User: The target is an archaeal NusA-like transcription termination signal-binding factor, or possibly one domain of it: MGKITFNADIIGLISLFETLTQAQVKDCVMREESLLFIVNENEIGKAVGKKGVNVRRLEDRLRKRIRVVEFNPDVSRFVRNLIMPYQAKSVIVEEGIITIIPDDHKSRGMLIGKNASILRFNESIVKRYFKDITEMKVV

The starting design is a 63-residue minibinder: SPKFTREQFEIIMQIYRAIRRGDVREARRLLRKLIERFGKQYSIREIAKVLEQAIRDLVEAQQ

Which part of the target is involved?

Expert: The site centres on a helical stretch from A8 to L20, flanked by loop residues I4 to N7, Q22, Q24 and V25, strand residues K26 and D27, and helical R61 and Y129. All structures and binding effects here are computed and would need experimental confirmation.

User: Does the binder with T5→I/Y16→M bind less well than the starting design, our first reference?

Expert: Yes, it is predicted to bind less well. Position 5 in the binder's opening loop and position 16 in its first helix both lose a hydroxyl. Neither design docks reliably, so contacts cannot explain the result.

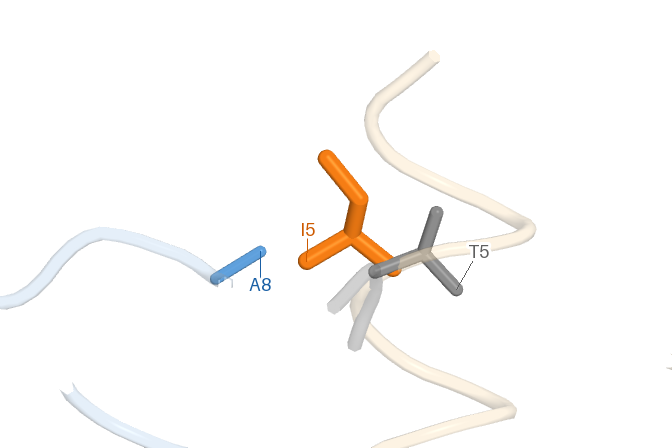
T5→I is overlaid near target A8, with the old side chain gray, the new one orange and target residues blue. These views use one predicted model apiece and draw its polar contacts as dashes; the discussion ignores those that don't recur across predictions.

User: Say what R6→I/R17→L does to the interaction.

Expert: It loosens the predicted interaction. The binder's first helix trades positive charges for hydrophobic side chains, and its placement remains uncertain.

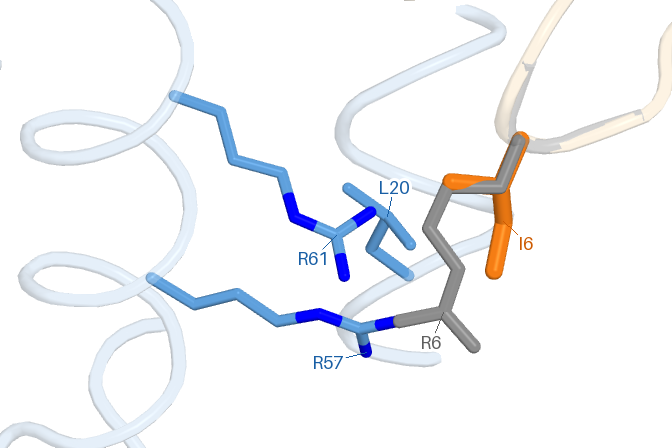
R6→I is overlaid near target L20, R57 and R61.

User: Tell me whether P2→A/F9→L leaves binding better or worse.

Expert: Worse, by prediction. The binder's loop loses a rigid proline and its first helix an aromatic ring, with no dependable pose to interpret.

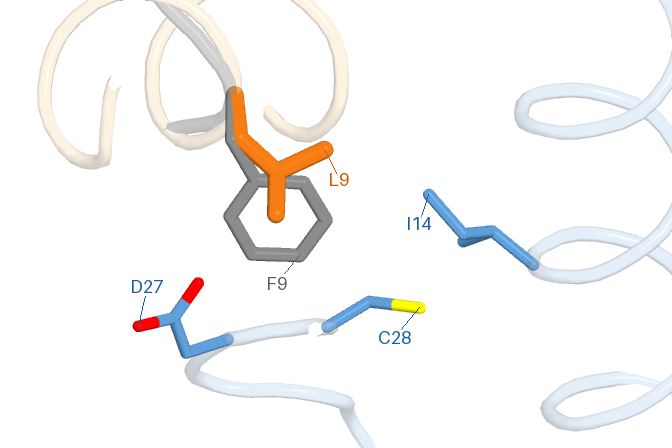
F9→L is overlaid near target I14, D27 and C28.

User: Which direction does affinity move with K3→L/R17→Q?

Expert: Downward, in the model. The binder sheds positive charge in its loop and first helix and still finds no settled position. The starting design remains the reference.

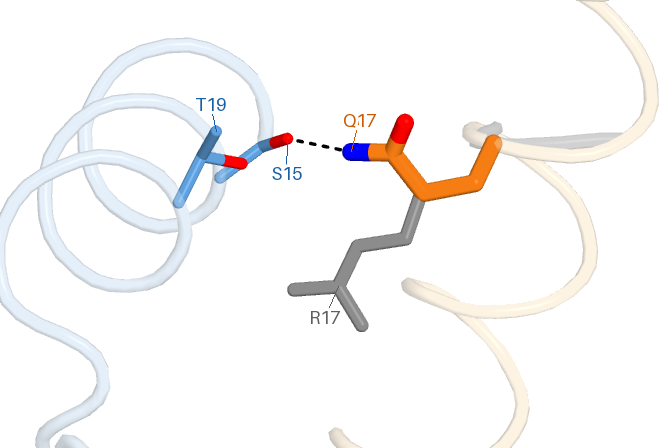
R17→Q is overlaid near target S15 and T19.

User: How does Y16→L/Q53→R affect the thermodynamic favourability of binding?

Expert: The computed favourability goes up, and this becomes the reference. A defined pose emerges, although binder L16 only grazes target I11 and R53, in the third helix, has no lasting partner. The smaller leucine may let the first helix seat, but this step cannot separate the substitutions.

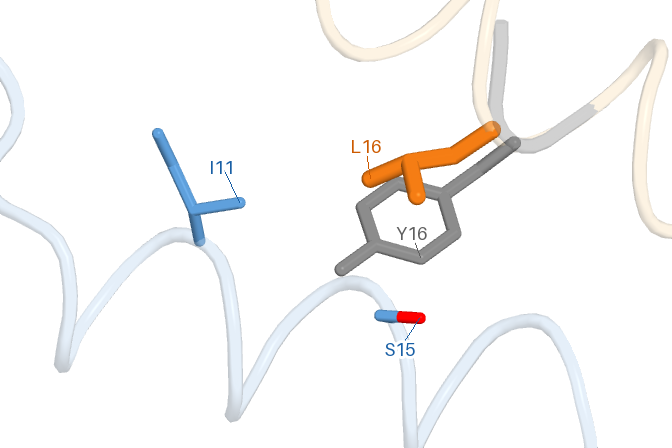
Y16→L is shown with target I11 and S15.

User: True or false: K3→W/F9→W makes a weaker binder.

Expert: True, it is predicted to be much weaker, with no reliable pose. In the reference, binder K3 lies against target T5, while binder F9 nestles among target F6, I11 and I14. Tryptophan may be too bulky for that hydrophobic patch, though either substitution could be responsible.

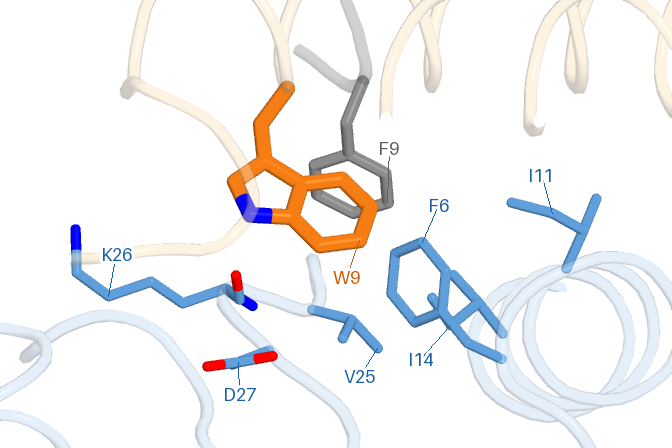
F9→W is shown with target F6, I11, I14, V25, K26 and D27.

User: Does the F4→Y/R17→Y variant bind less well than the reference?

Expert: Yes, far less well in the prediction, and docking becomes uncertain. Binder F4 rests on target I11 and hydrogen bonds to target F6, backbone to backbone. Binder R17 forms a salt bridge with target E18, touches Q24 and hydrogen bonds to the V25 backbone. Tyrosine adds a polar hydroxyl at the first position and cannot supply the charge at the second.

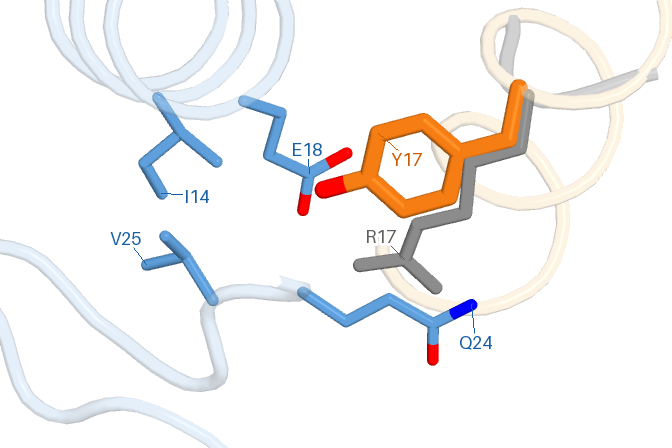
R17→Y is overlaid near target I14, E18, Q24 and V25.

User: Say what R6→D/I12→F does to the interaction.

Expert: It greatly loosens the modelled interaction, leaving no clear pose. Binder R6 lies against target F6 and K26, hydrogen bonds to the K26 backbone and pairs with D27, which aspartate would probably repel. Binder I12, also in the first helix, touches target I11, where a ring might not fit.

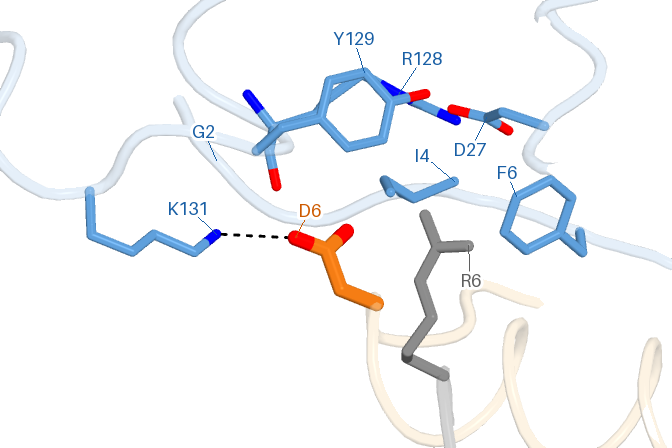
R6→D is shown with target I4, F6, D27 and Y129, among others.

User: Tell me whether F9→N/R20→Q leaves binding better or worse.

Expert: Much worse, as predicted, and the pose dissolves. A small polar asparagine is a poor substitute for the ring covering target F6, I11 and I14. Neutral glutamine also cannot keep the salt bridge from R20, in the binder's first helix, to target E18.

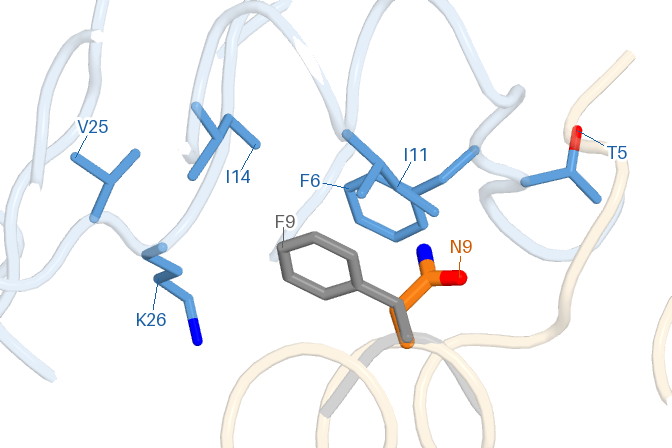
F9→N is overlaid near target F6, I11, I14 and their neighbours.

User: Which direction does affinity move with R17→N/R20→L?

Expert: Sharply downward, by the computed estimate, with no stable placement. Both binder arginines pair with target E18 in the reference. Removing them plausibly leaves that carboxylate without a countercharge.

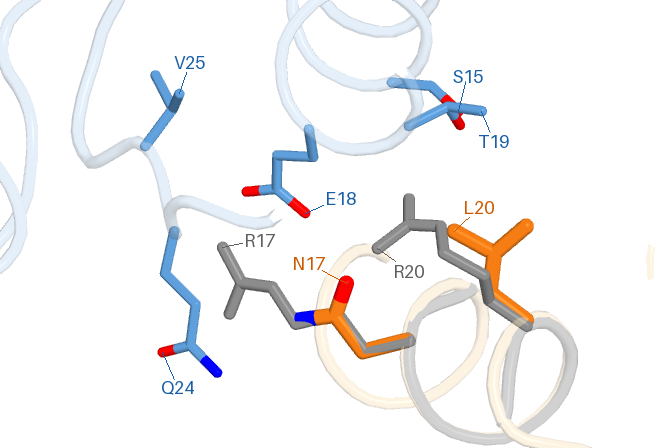
R17→N and R20→L are overlaid near target S15, E18, T19, Q24 and V25.

User: How does R6→K/R17→P affect the favourability of binding?

Expert: Predicted favourability goes down steeply, and docking is again unreliable. Lysine keeps the binder's charge near target D27, though with fewer hydrogen-bond donors. Proline gives up the bridge to target E18 and may distort the first helix, so this says little about lysine alone.

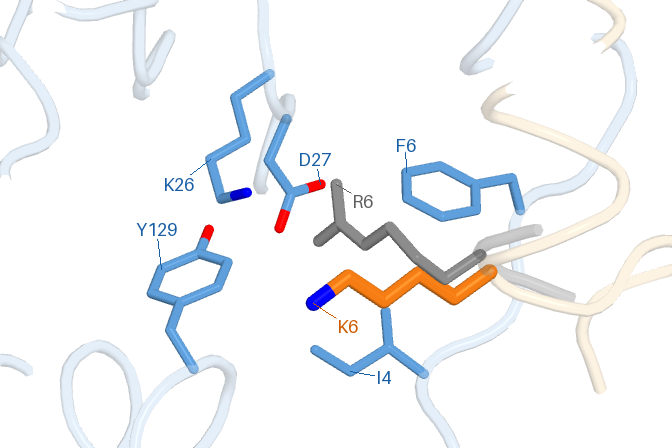
R6→K is overlaid near target I4, F6, K26, D27 and Y129.

User: True or false: S1→M/R17→E makes a weaker binder.

Expert: True, far weaker in the model, with no trustworthy pose. The binder's terminal S1 touches target N7, where methionine adds bulk. Glutamate at 17 would face target E18 with a like charge, which seems the likelier problem. The reference still carries only Y16→L/Q53→R.

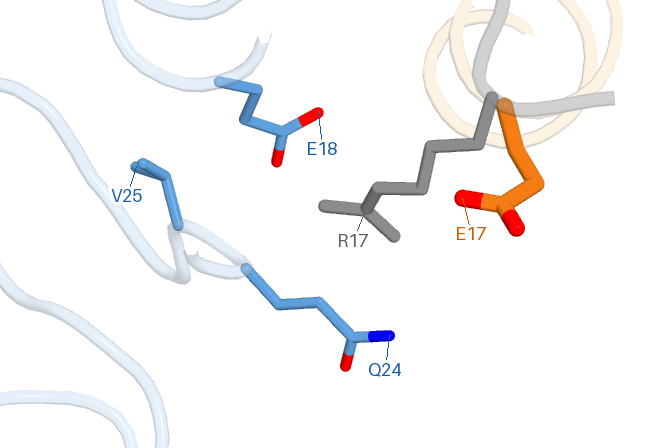
R17→E is shown with target E18, Q24 and V25.

User: Does the V50→I/L58→I variant bind less well than the reference?

Expert: No, it is predicted to bind far better and becomes the reference. Neither old side chain, both in the binder's third helix, holds a persistent target contact. Now I50, one carbon larger, reaches target A8 and I11, while I58, branched nearer the backbone, meets target T19.

Binder M13 also gains contact with target S15 and E18, and binder D57 with target L16. Binder R6 loses its bridge to target D27, and binder R17 its hydrogen bond to target V25. Closer packing along the target helix apparently outweighs those losses, though neither isoleucine can be credited alone.

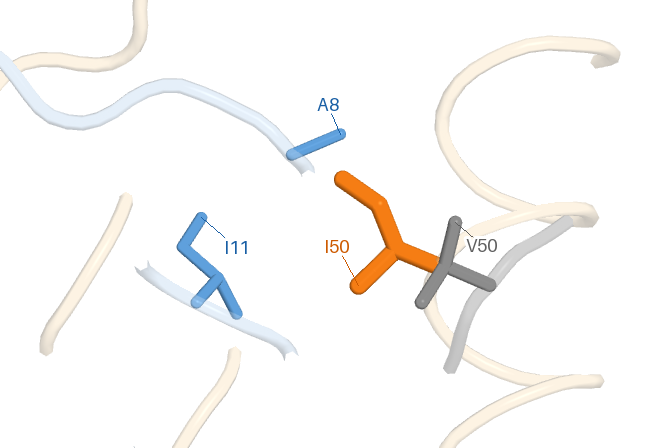
V50→I is overlaid near target A8 and I11.

User: Say what A27→L/I35→L does to the interaction.

Expert: It loosens the computed interaction. Both positions sit in the binder's second helix, away from the target before and after. Binder M13 loses touch with target S15, perhaps through altered packing within the binder, but the contacts offer no firm explanation.

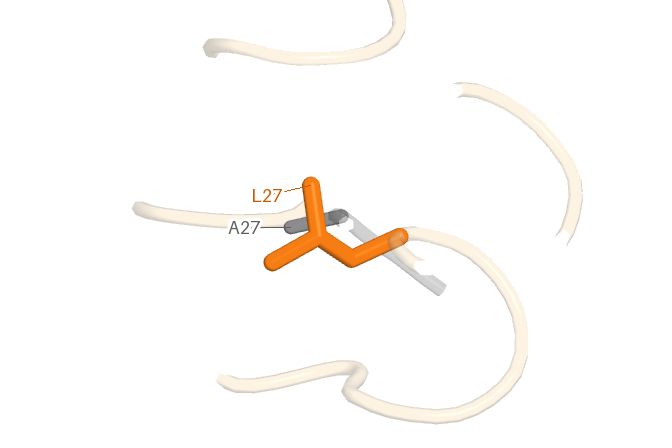
A27→L is shown with no target residue close enough to draw.

User: Tell me whether K40→I/K49→R leaves binding better or worse.

Expert: Neither; predicted binding looks about equal, and the reference stays. These positions, in the binder's second and third helices, engage the target in neither form. Binder F9 gains contact with target K26, while M13 again leaves target S15, so that loss need not be costly.

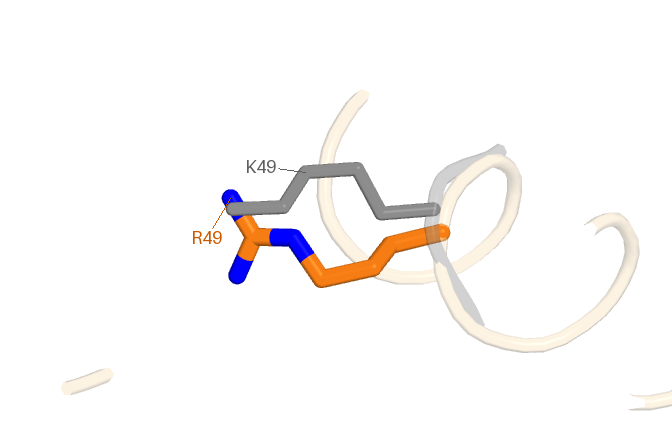
K49→R is shown with no target residue close enough to draw.

User: Which direction does affinity move with F4→M/D57→N?

Expert: A long way downward in the prediction, and the pose is no longer defined. Flexible methionine may cover target I11 less well than the F4 ring, and so unsettle the backbone bond to target F6. Binder D57, in the third helix, lies against target L16 and forms a salt bridge with R61, which neutral asparagine cannot retain. Either loss could matter.

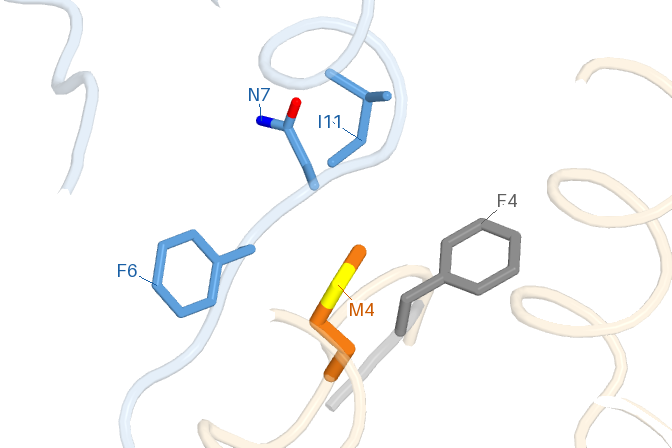
F4→M is shown with target F6, N7 and I11.

User: How does A27→L/K49→R affect the favourability of binding?

Expert: It goes down, according to the model. Neither position contacts the target, before or after. A27→L appears in both this pair and an earlier unfavourable one, whereas K49→R also appears in a neutral pair. That suggests the larger leucine disturbs the binder's own packing, although it is never tested alone.

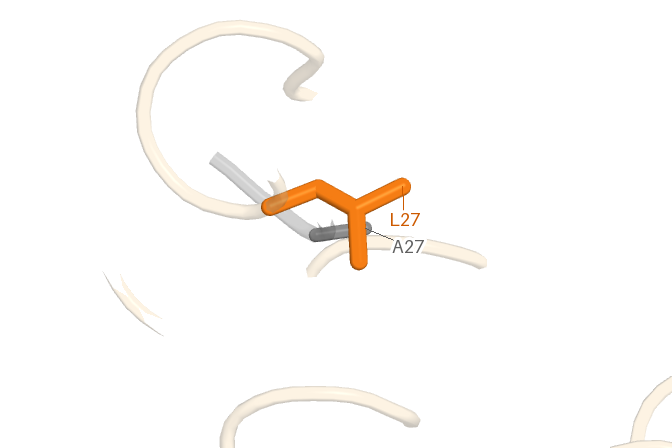
A27→L is shown with no target residue within drawing range.

User: True or false: T5→D/R6→V makes a weaker binder.

Expert: True, it is predicted to be weaker. Binder T5 only brushes target I4 and F6, whereas D5 gains a salt bridge with target K3. However, V6 touches target I4 in place of the arginine's contact with F6 and hydrogen bond to the K26 backbone. Binder M13 also leaves target S15, and binder D57 loses its bridge to target R61. The new charge pair apparently does not repay these losses.

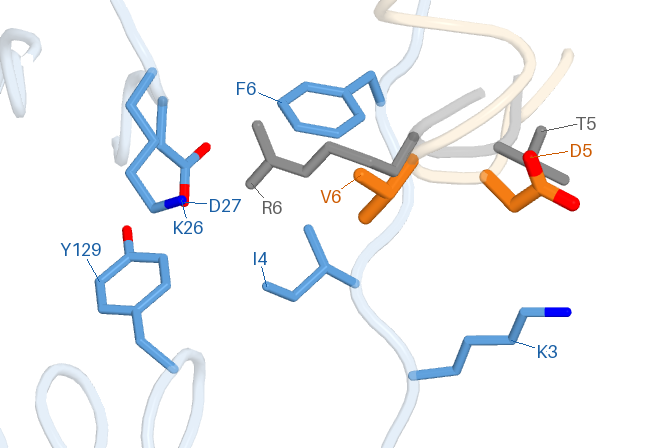
T5→D and R6→V are shown with target K3, I4, F6, K26, D27 and Y129.

User: Which design is best overall?

Expert: The design carrying Y16→L/V50→I/Q53→R/L58→I, which has a well-defined modelled interface and is predicted to bind far better than the start: SPKFTREQFEIIMQILRAIRRGDVREARRLLRKLIERFGKQYSIREIAKILERAIRDIVEAQQ

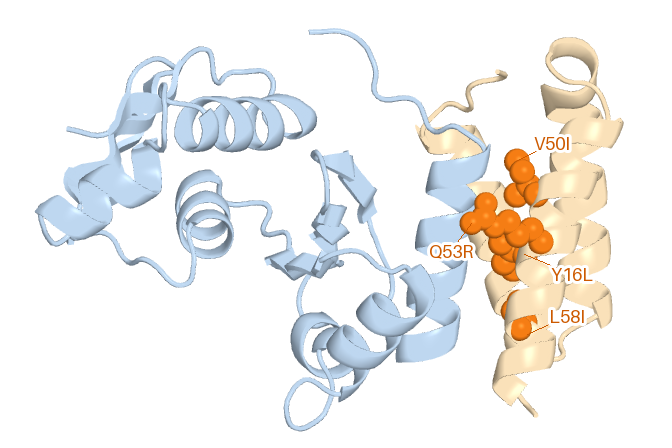
The final complex shows the target in pale blue, the binder in pale orange and the side chains that differ from the start as orange spheres.

User: What does this target want from a binder?

Expert: The predictions favour hydrophobic cover around target I11. Binder F4, F9, I12 and I50 converge there, with F9 also reaching target F6 and I14, and F4 making the backbone bond to F6. Further along the target helix, binder M13 covers I14, S15 and E18, and binder I58 meets T19. The favoured design has isoleucine at both 50 and 58, and leucine at 16.

Around that core, the predictions favour matched charges and hydrogen bonds. Binder R17 pairs with target E18, while R20 lies against it and bonds to Q22. Binder R53 pairs with target D9 and rests on G12 in the final model. Binder D57 and E60 pair with target R61, and binder R6 reaches the target K26 backbone.

They disfavour variants that replace the phenylalanines at binder 4 and 9, remove the arginines at 6, 17 and 20, neutralise D57, or enlarge I12 or A27. Every substitution comes paired with another, so these preferences for single positions remain inferences.